# Reading a Binder Against Restriction Endonuclease Subunit S, One Mutation at a Time

The target is restriction endonuclease subunit S from Alistipes, possibly a single domain of it.

Target sequence: MRLSSICALIDGEKKEGQQLCLDAKFLRGKSTGEYQQRGKFVHKGDNIILVDGENSGEVFTVPCDGYMGSTFKQLWVSSAMHLPYVLNFILFYKELLRKSKRGAAIPHLNKEIFYSLIIGMPPYREQQRISARIDELSQLFK

Starting binder sequence: MSKKEEVKELKKKKREKLKAKLFQYMKIVFEKYALRDQKEELEELGEEYGEDFEDFLLEELEEKADKRYDAIVSTAKKFKKQQKKLEEEEEKQ

This is the structural model for those sequences.
Amino acid sequence: MRLSSICALIDGEKKEGQQLCLDAKFLRGKSTGEYQQRGKFVHKGDNIILVDGENSGEVFTVPCDGYMGSTFKQLWVSSAMHLPYVLNFILFYKELLRKSKRGAAIPHLNKEIFYSLIIGMPPYREQQRISARIDELSQLFK
Amino acid sequence: MSKKEEVKELKKKKREKLKAKLFQYMKIVFEKYALRDQKEELEELGEEYGEDFEDFLLEELEEKADKRYDAIVSTAKKFKKQQKKLEEEEEKQ
């Protein structure tokens, strides 16, 4: 299955008015946030993905309504998919790309390549099992 | 090098090694499910793969994934032991 069949990178809704800026520092708990008078609006519960910088491919669930930071795109994932399964595939792709390019100076999520990736589509319960196993292994790093 | 610096360096080595192993595990898992989808799609179209070959390959990928999982757990336990030993030596000083 091509990744474009089950997810999309979209812009948030352009909006005017004072809203909290949901940049990477705020989303990581490194700042209390700043307000902006306009931006690309996203709702609590939406998923957003970094498309620029060293941490491109990192996904956040929006904790409150606000304007997403300029280094983000909104990530829509089909409800037929288990979100953590898709996120683990995106992280795998990010690492695969990093290894193939050998130290790209400023990584950027290439939309055309991203959409062309092939992802396996096991049943939803199996996607849950795979994600749980990957999470278990990731906890051993801590 | 102090024991505190040794523990910090050990934690860095642990993260780097386990991340590399996790990447290899994820590669195998995603390869397995992409192959399984391809096999199922061809069967739905009435085409038949070399039945024994695809089943053999899927079984090999499953075994490989299990071995990698176990290797990660074993490696993490080894790092935990090394860290505990260093911390105990630091407490004696």
């Amino acid at each position: 299955m091509r990744l474009s069949s089950i997810c999309a990178l979209i812009d948030g809704e352009k909006k005017e008015g004072q809203q909290l800026c949901l940049d990477a520092k705020f989303l990581r708990g490194k700042s209390t946030g700043e307000y902006q008078q306009r931006g690309k609006f996203v709702h609590k519960g939406d998923n957003i993905i970094l498309v620029d910088g060293e941490n491109s491919g990192e996904v956040f669930t929006v904790p409150c309504d606000g304007y997403m930071g300029s280094t983000f795109k909104q990530l829509w994932v089909s409800s037929a998919m288990h979100l953590p399964y898709v996120l683990n595939f995106i992280l795998f792709y990010k690492e695969l790309l990093r290894k193939s390019k050998r130290g790209a100076a400023i990584p950027h999520l290439n939309k055309e390549i991203f959409y062309s990736l092939i992802i396996g589509m096991p049943p939803y319960r199996e996607q849950q099992r795979i994600s749980a196993r990957i999470d278990e292994l990731s906890q051993l790093f801590k | 090098m102090s024991k505190k610096e040794e523990v910090k360096e050990l934690k860095k080595k642990k993260r780097e090694k386990l991340k590399a192993k996790l990447f290899q595990y994820m590669k195998i898992v995603f390869e397995k499910y992409a192959l399984r989808d391809q096999k199922e799609e061809l069967e739905e179209l009435g085409e038949e793969y070399g039945e024994d070959f695809e089943d053999f390959l899927l079984e090999e990928l499953e075994e490989k994934a299990d071995k990698r999982y176990d290797a990660i757990v074993s490696t993490a336990k080894k790092f935990k032991k090394q860290q505990k030993k260093l911390e105990e030596e630091e407490e004696k000083q």

Every structure here is a computer model, and every effect on binding is a computed estimate of how good the modelled interface looks, not a laboratory measurement.

## Tyr25Ala/Lys27Asn/Asp66Glu

Take the parent, meaning the best design so far. On the binder's first helix, Tyr25 packs against the target's Leu137 and Lys27 lies against Phe92. On its second helix, Asp66 forms a salt bridge with the target's Arg133. How is binding affected by Tyr25Ala/Lys27Asn/Asp66Glu? Very negatively, the model predicts, so the parent stays. The changed residues have no reliable modelled placement, which leaves no new contacts to read. Losing the aromatic ring at 25 may hurt, but three mutations arrive together and none can be blamed alone.

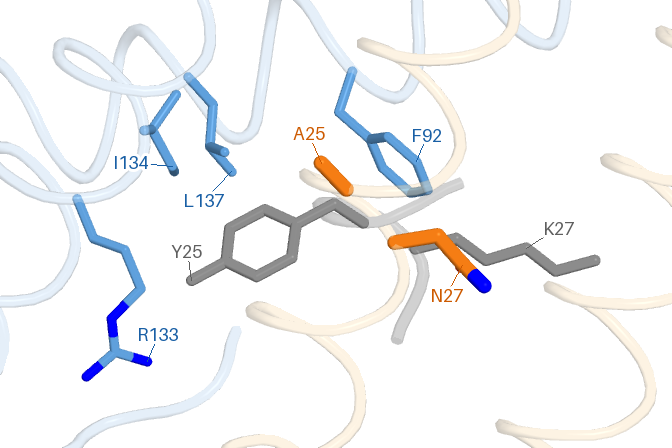
Tyr25Ala and Lys27Asn near target residues Phe92, Arg133, Ile134 and Leu137, with old side chains gray, new ones orange and the target blue. Throughout, dashed lines are the polar contacts of just the one model drawn; the text counts only contacts that most of the models share.

## Leu18Ile/Leu22Lys/Asp66Asn

In the parent, Leu18 packs on the target's Phe141, Leu22 on Leu137 and Phe141, and Asp66 pairs with Arg133. Does Leu18Ile/Leu22Lys/Asp66Asn reduce binding to the target? Yes, predicted binding drops, and the parent is kept. Ile18 still meets Phe141. Lys22 keeps Leu137 and gains a hydrogen bond to Ser138, but gives up Phe141. Asn66 holds Arg133 by a hydrogen bond where there was a salt bridge. A likely reason is that charge enters a greasy patch while a charged pair is lost, though the mutant can't separate the two.

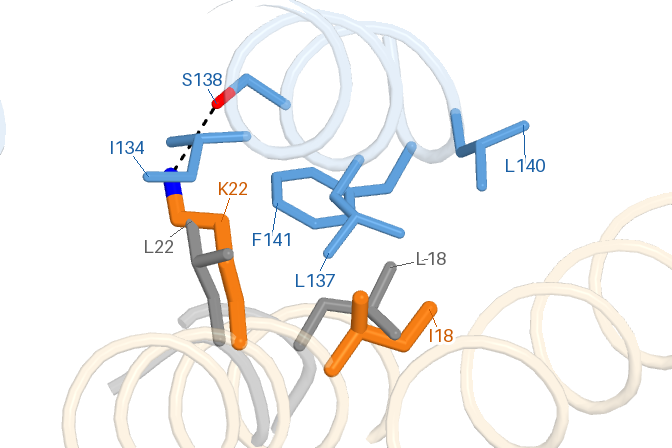
Leu22Lys and Leu18Ile beside the target's Ile134, Leu137, Ser138, Leu140 and Phe141.

## Leu18Met/Lys27Arg/Ala34Ser

These are gentler swaps, all on the first helix. Leu18 packs on the target's Phe141, Lys27 on Phe92, and Ala34 only grazes Gly120. Is the Leu18Met/Lys27Arg/Ala34Ser variant a stronger or weaker binder than the parent? Weaker, by prediction, so the parent remains. Yet Met18 reaches Leu140 as well as Phe141, Arg27 stays on Phe92, and Ser34 makes just a light touch on Ile118 and Gly120. Nothing obvious is lost, so the contacts don't explain this result.

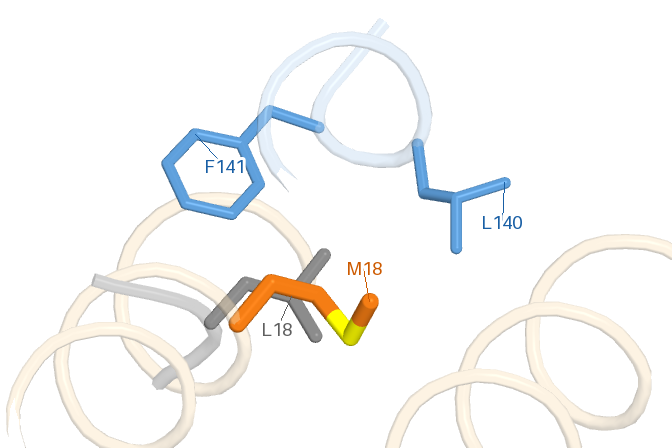
Leu18Met beside the target's Leu140 and Phe141.

## Leu18Lys

Now a single mutation, which makes for a cleaner lesson. Leu18 sits on the first helix against the target's Phe141. Up, down, or flat: predicted binding after Leu18Lys? Down, and by a lot; the parent stands. Lys18 still lies against Phe141, but nearby Lys14 loses its contacts with Leu140 and Phe141, and Arg36 loses its salt bridge with Glu126. The probable reason is simple: a charged side chain is a poor partner for an aromatic, greasy surface.

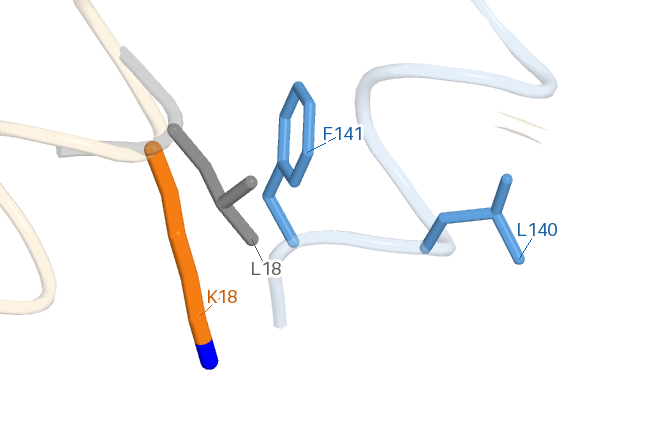
Leu18Lys beside the target's Leu140 and Phe141.

## Leu18Lys/Lys19Pro/Val29Ile

What if that lysine comes with company? In the parent, Leu18 and Lys19 both pack on the target's Phe141, and Val29 packs on Ile130. How is binding affected by Leu18Lys/Lys19Pro/Val29Ile? Strongly negatively, according to the model, and the parent is unchanged. Lys18 hydrogen-bonds to the backbone of Phe141 and still packs there, Pro19 has no lasting contact with the target, and Ile29 keeps Ile130. Leu18Lys is heavily unfavorable by itself, and proline generally disrupts helices, so both may contribute.

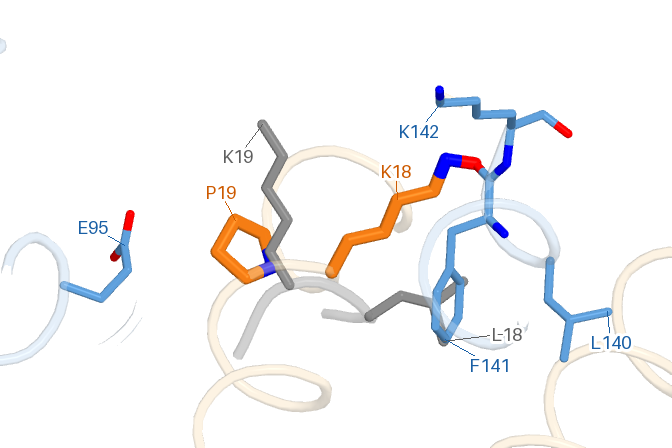
Leu18Lys and Lys19Pro near the target's Glu95, Leu140, Phe141 and Lys142.

## Tyr25Leu/Phe30Ser/Ala34His

Phe30, on the first helix, touches four target residues: Tyr85, Asn88, Phe89 and Phe92. Tyr25 packs on Leu137, and Ala34 brushes Gly120. Does Tyr25Leu/Phe30Ser/Ala34His reduce binding to the target? Yes, the predicted loss is large, and the parent carries on. The model gives no trustworthy position for the new side chains, so their contacts stay unknown. Trading a big aromatic ring for small, polar serine is a plausible cause, but the other two mutations may share in it.

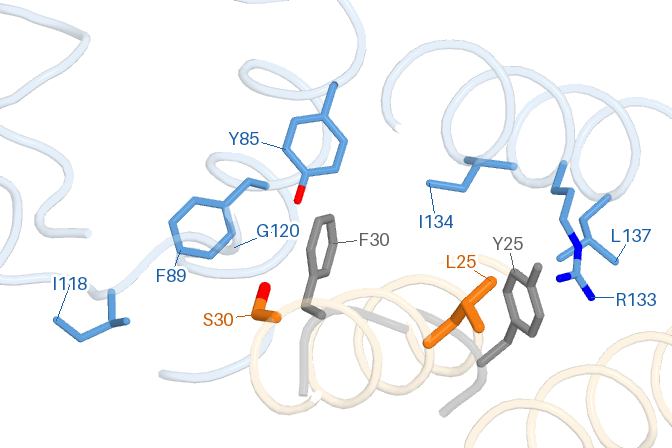
Phe30Ser and Tyr25Leu near the target's Tyr85, Phe89, Ile118, Gly120, Arg133, Ile134 and Leu137.

## Leu18Trp

Position 18 again, alone again. If charge is a poor match for the target's Phe141, perhaps a large aromatic ring is a good one. Is the Leu18Trp variant a stronger or weaker binder than the parent? Weaker, the prediction says, though not drastically so, and the parent stays. Trp18 does pack on Phe141, and Leu22 picks up Ile134. Against that, Lys14 loses Leu140 and Phe141, and Asp37 no longer packs on Met121. Tryptophan is much bulkier than leucine, so it may simply be too large for this spot.

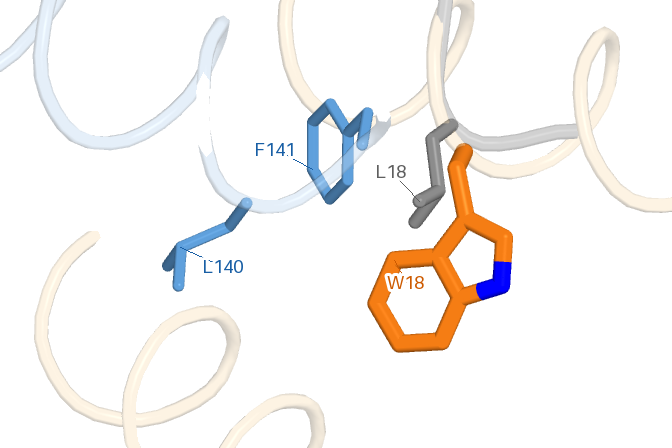
Leu18Trp beside the target's Leu140 and Phe141.

## Arg15Tyr/Leu18Trp/Ile72Lys

The same tryptophan now has two partners. In the parent, Arg15 barely reaches the target's Phe141, Leu18 packs on that same residue, and Ile72, on the second helix, packs on Leu137. Up, down, or flat: predicted binding after Arg15Tyr/Leu18Trp/Ile72Lys? Down, steeply, so the parent holds. Tyr15 finds no stable contact. Trp18 packs on Leu137 and Phe141 and hydrogen-bonds to the backbone of Leu137, while Lys72 remains on Leu137. Charge placed against a greasy leucine is one likely problem, but the trio isn't separated here.

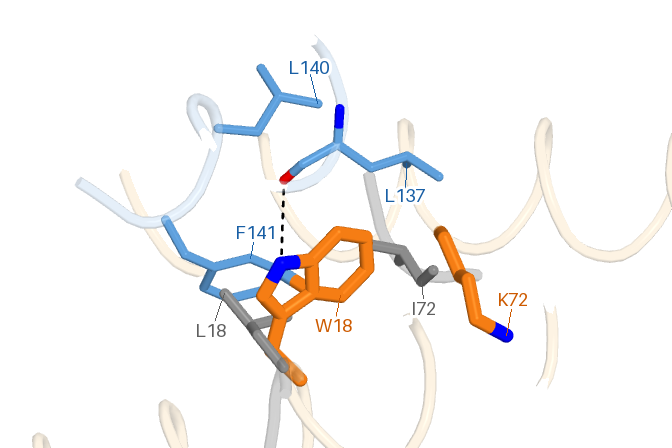
Leu18Trp and Ile72Lys near the target's Leu137, Leu140 and Phe141.

## Leu18Tyr/Phe30Val/Tyr33Phe

Leu18 packs on the target's Phe141, and Phe30 on Tyr85, Asn88, Phe89 and Phe92. Tyr33 packs on Pro122, Glu126 and Ile130, with a hydrogen bond to Glu126. How is binding affected by Leu18Tyr/Phe30Val/Tyr33Phe? Very negatively, by prediction, and the parent stays put. Tyr18 spreads over Leu137, Ser138 and Phe141. Val30 keeps only Phe89 and Phe92. Phe33 adds Tyr85 and Gly120 but loses the hydrogen bond. Valine's smaller surface at 30 is a reasonable suspect, though not an isolated one.

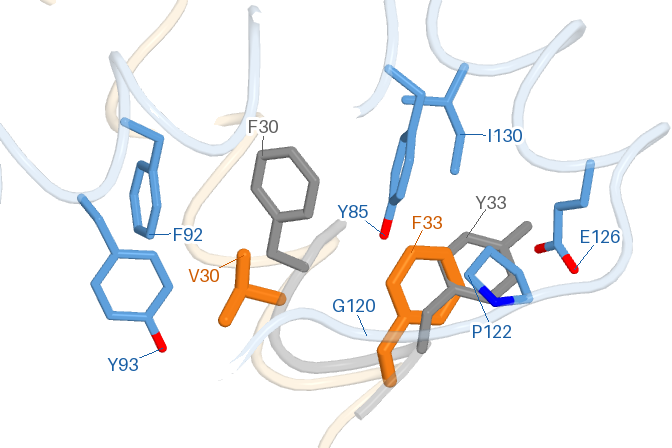
Tyr33Phe and Phe30Val near the target's Tyr85, Phe92, Tyr93, Gly120, Pro122, Glu126 and Ile130.

## Phe23Tyr

Phe23, on the first helix, lies among the target's Phe92, Glu95, Leu96 and Lys99. The mutation adds one hydroxyl group and keeps the ring. Does Phe23Tyr reduce binding to the target? No, predicted binding holds about level, which gives no cause to replace the parent. Tyr23 touches the same four residues. The likely reason is that the aromatic ring does the work here, in surroundings mixed enough to accept a polar group.

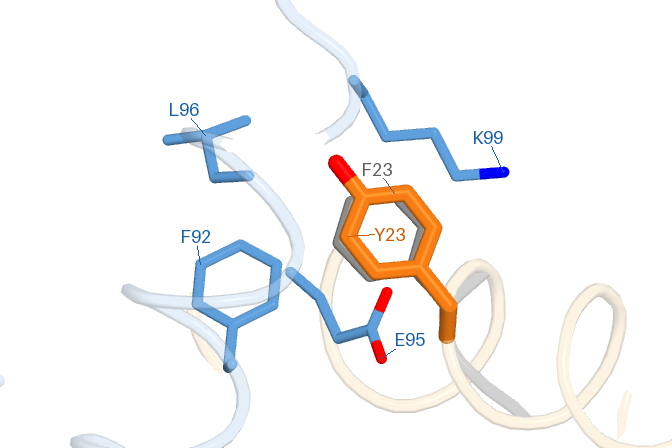
Phe23Tyr among the target's Phe92, Glu95, Leu96 and Lys99.

## Ile72Met

Cross to the second helix, where Ile72 packs on the target's Leu137. Methionine is greasy too, but longer and more flexible. Is the Ile72Met variant a stronger or weaker binder than the parent? Weaker, the model expects, so the parent remains. Met72 still packs on Leu137, and the one listed loss lies elsewhere: Lys14 drops its hydrogen bond to the backbone of Leu140. The contacts say little, but a floppier side chain may pack less firmly than compact isoleucine.

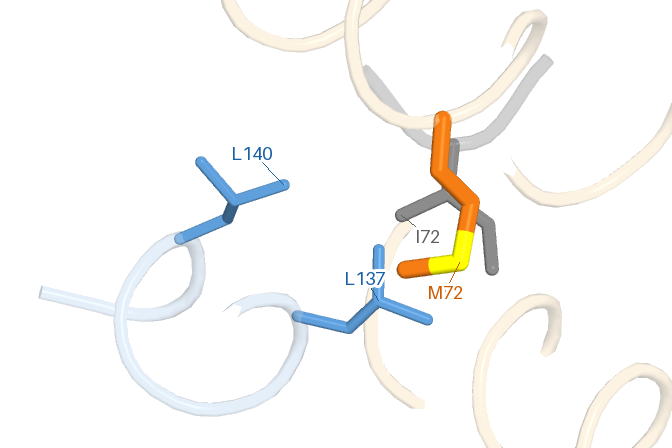
Ile72Met beside the target's Leu137 and Leu140.

## Lys14Asp

Lys14 sits near the start of the first helix's contact surface. It hydrogen-bonds to the backbone of the target's Leu140 and packs on Phe141. The mutation reverses its charge. Up, down, or flat: predicted binding after Lys14Asp? Up, and this mutant becomes the new parent. Surprisingly, Asp14 makes no steady contact with the target at all, so contacts don't explain the gain. One tentative inference is that a negative charge suits this end of the target, where Lys142 is positive. Notice also that several weaker mutants lost Lys14's contacts; those losses alone probably weren't what hurt them.

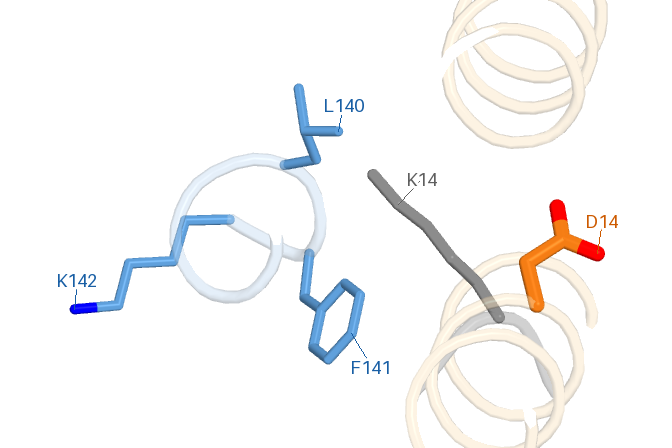
Lys14Asp near the target's Leu140, Phe141 and Lys142.

## Ala34His

The parent now carries Asp14. Its Ala34, on the first helix, makes only a faint contact with the target's Gly120. How is binding affected by Ala34His? It isn't, really: the model puts the two about level, and the parent is retained. His34 packs on Ile118, a new contact without a visible payoff. Perhaps this position lies at the margin of the interface, where a larger side chain is tolerated but earns little.

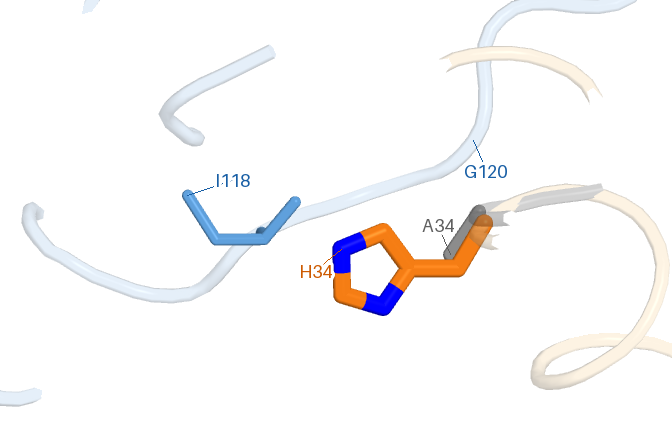
Ala34His near the target's Ile118 and Gly120.

## Leu22Phe

Leu22 packs on the target's Leu137, Ser138 and Phe141. Phenylalanine is larger but still greasy. Does Leu22Phe reduce binding to the target? No, it holds at about the same predicted level, and the parent is kept. Phe22 retains all three contacts and adds Ile134, which Phe30 now reaches too. In exchange, Met26 loses Asn88 and Val29 loses Ile130. Gains and losses may roughly cancel, with the greasy character preserved.

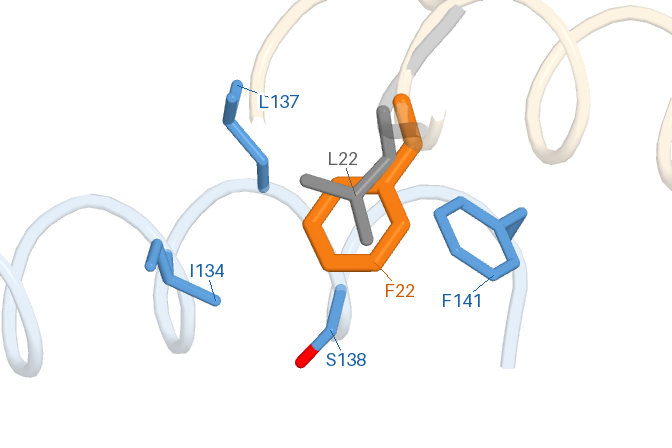
Leu22Phe near the target's Ile134, Leu137, Ser138 and Phe141.

## Tyr25Ile/Phe30Gln/Asp66Glu

Three familiar positions return. Tyr25 packs on the target's Leu137, Phe30 on Tyr85, Asn88, Phe89 and Phe92, and Asp66 pairs with Arg133. Is the Tyr25Ile/Phe30Gln/Asp66Glu variant a stronger or weaker binder than the parent? Much weaker, by prediction, so the parent survives. Again the model can't place the new side chains dependably. Polar glutamine is a poor substitute for a ring among aromatic residues, which may be part of the story, but the mutations aren't tested apart.

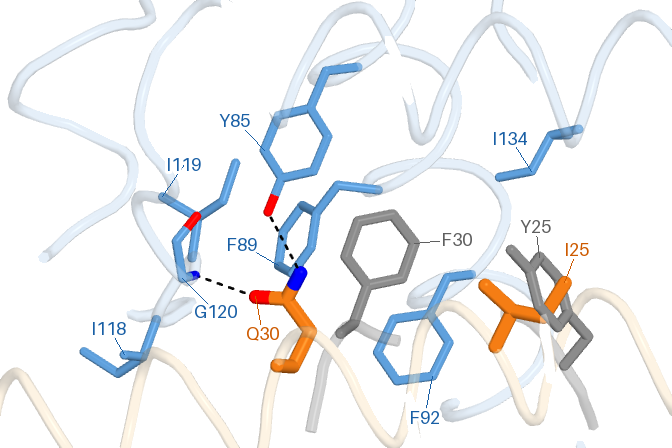
Phe30Gln and Tyr25Ile near the target's Tyr85, Phe89, Phe92, Ile118, Ile119, Gly120 and Ile134.

## Met26Leu/Tyr69Trp/Lys80Thr

Met26 packs on the target's Asn88, Phe92 and Ile134. On the second helix, Tyr69 packs on Arg133 and Leu137 and hydrogen-bonds to Glu136, while Lys80 hydrogen-bonds to the backbone of Lys142. Up, down, or flat: predicted binding after Met26Leu/Tyr69Trp/Lys80Thr? Down, by a wide margin; the parent is unchanged. Leu26 loses Asn88, Trp69 keeps its packing but not its hydrogen bond, and Thr80 only skims Leu140. Losing two polar links is a likely contributor, with no way to divide the blame.

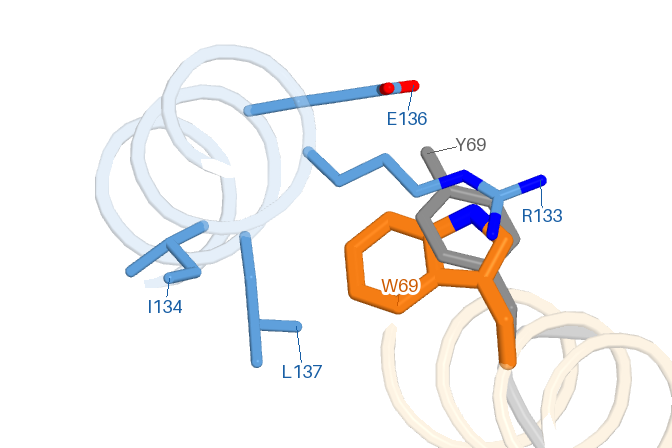
Tyr69Trp near the target's Arg133, Ile134, Glu136 and Leu137.

## Phe30Val

Here at last is position 30 by itself. Phe30 nestles against the target's Tyr85, Asn88, Phe89 and Phe92. How is binding affected by Phe30Val? Severely and negatively, the model predicts, and the parent stays. No dependable placement emerges for Val30, so there are no contacts to compare. Still, this single mutation is enough for a large predicted loss. Valine is greasy but small and has no ring, so size, aromaticity or both probably matter here.

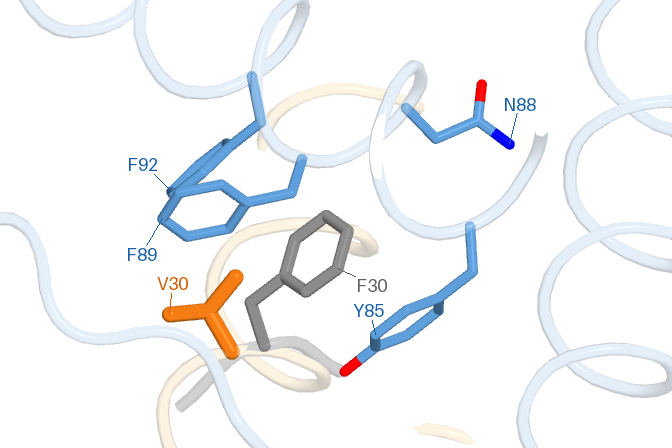
Phe30Val near the target's Tyr85, Asn88, Phe89 and Phe92.

## Tyr33Ser/Arg36Tyr/Asp37Thr

These three sit toward the end of the first helix. Tyr33 packs on the target's Pro122, Glu126 and Ile130 and hydrogen-bonds to Glu126 and Arg129. Arg36 has a salt bridge with Glu126. Asp37 packs on Gly120 and Met121 and hydrogen-bonds to the backbone of Met121. Does Tyr33Ser/Arg36Tyr/Asp37Thr reduce binding to the target? No, it is predicted to increase it, and this mutant becomes the parent. Ser33 touches Gly120 and Pro122, Tyr36 packs on Pro122 and Pro123, and Thr37 keeps the hydrogen bond. Lys32 now forms a salt bridge with Glu126. An aromatic ring on prolines, with the charge pairing taken over by Lys32, may explain the gain, but the credit belongs to the set.

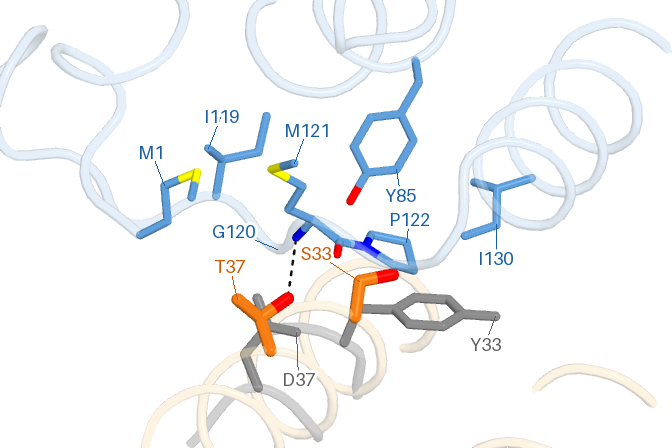
Tyr33Ser and Asp37Thr near the target's Met1, Tyr85, Ile119, Gly120, Met121, Pro122 and Ile130.

## The Best Design

The last parent is the overall best. It differs from the start by Lys14Asp and Tyr33Ser/Arg36Tyr/Asp37Thr, and is predicted to bind better.

Final binder sequence: MSKKEEVKELKKKDREKLKAKLFQYMKIVFEKSALYTQKEELEELGEEYGEDFEDFLLEELEEKADKRYDAIVSTAKKFKKQQKKLEEEEEKQ

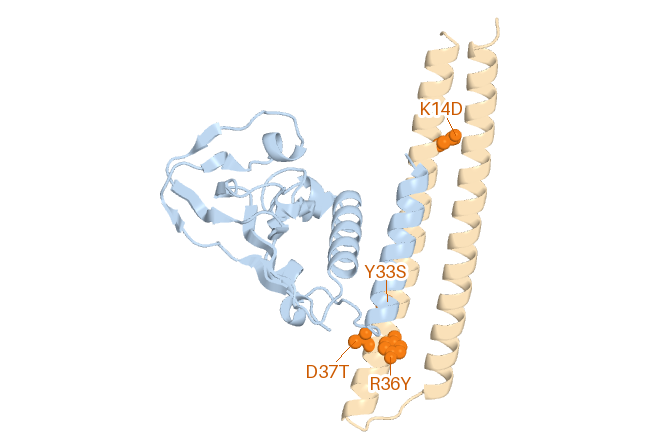
The whole final complex, with the target pale blue, the binder pale orange and the side chains that differ from the start shown as orange spheres.

## What This Target Wants From a Binder

What do the predictions favor? Above all, a large aromatic side chain at binder position 30, facing the target's Tyr85, Asn88, Phe89 and Phe92. Valine fails there alone, and serine and glutamine fail in company. Position 23 also suits a ring, with phenylalanine and tyrosine about equal.

Against the target's Leu137 and Phe141, the predictions favor greasy side chains of the right size. Leucine is the best choice tried at 18: lysine and tryptophan are each worse alone, and isoleucine, methionine and tyrosine appear only in weaker combinations. Position 22 accepts leucine or phenylalanine, while lysine there appears only in a weaker group. At 72, isoleucine beats methionine.

Polar links seem worth keeping around this core: Asp66 with Arg133, Tyr69 with Glu136, and Lys80 with the backbone of Lys142. That advice is softer, because those positions, like Tyr25, change only alongside others.

At the edges there is more freedom. Aspartate is favored over lysine at 14, even without a steady contact, and 34 tolerates histidine. Serine, tyrosine and threonine at 33, 36 and 37 are favored as a set, beside the loop holding Gly120 to Pro123. What to avoid, then, is charge pressed onto the greasy patch, a shrunken side chain at 30, and the assumption that more contacts always mean better predicted binding.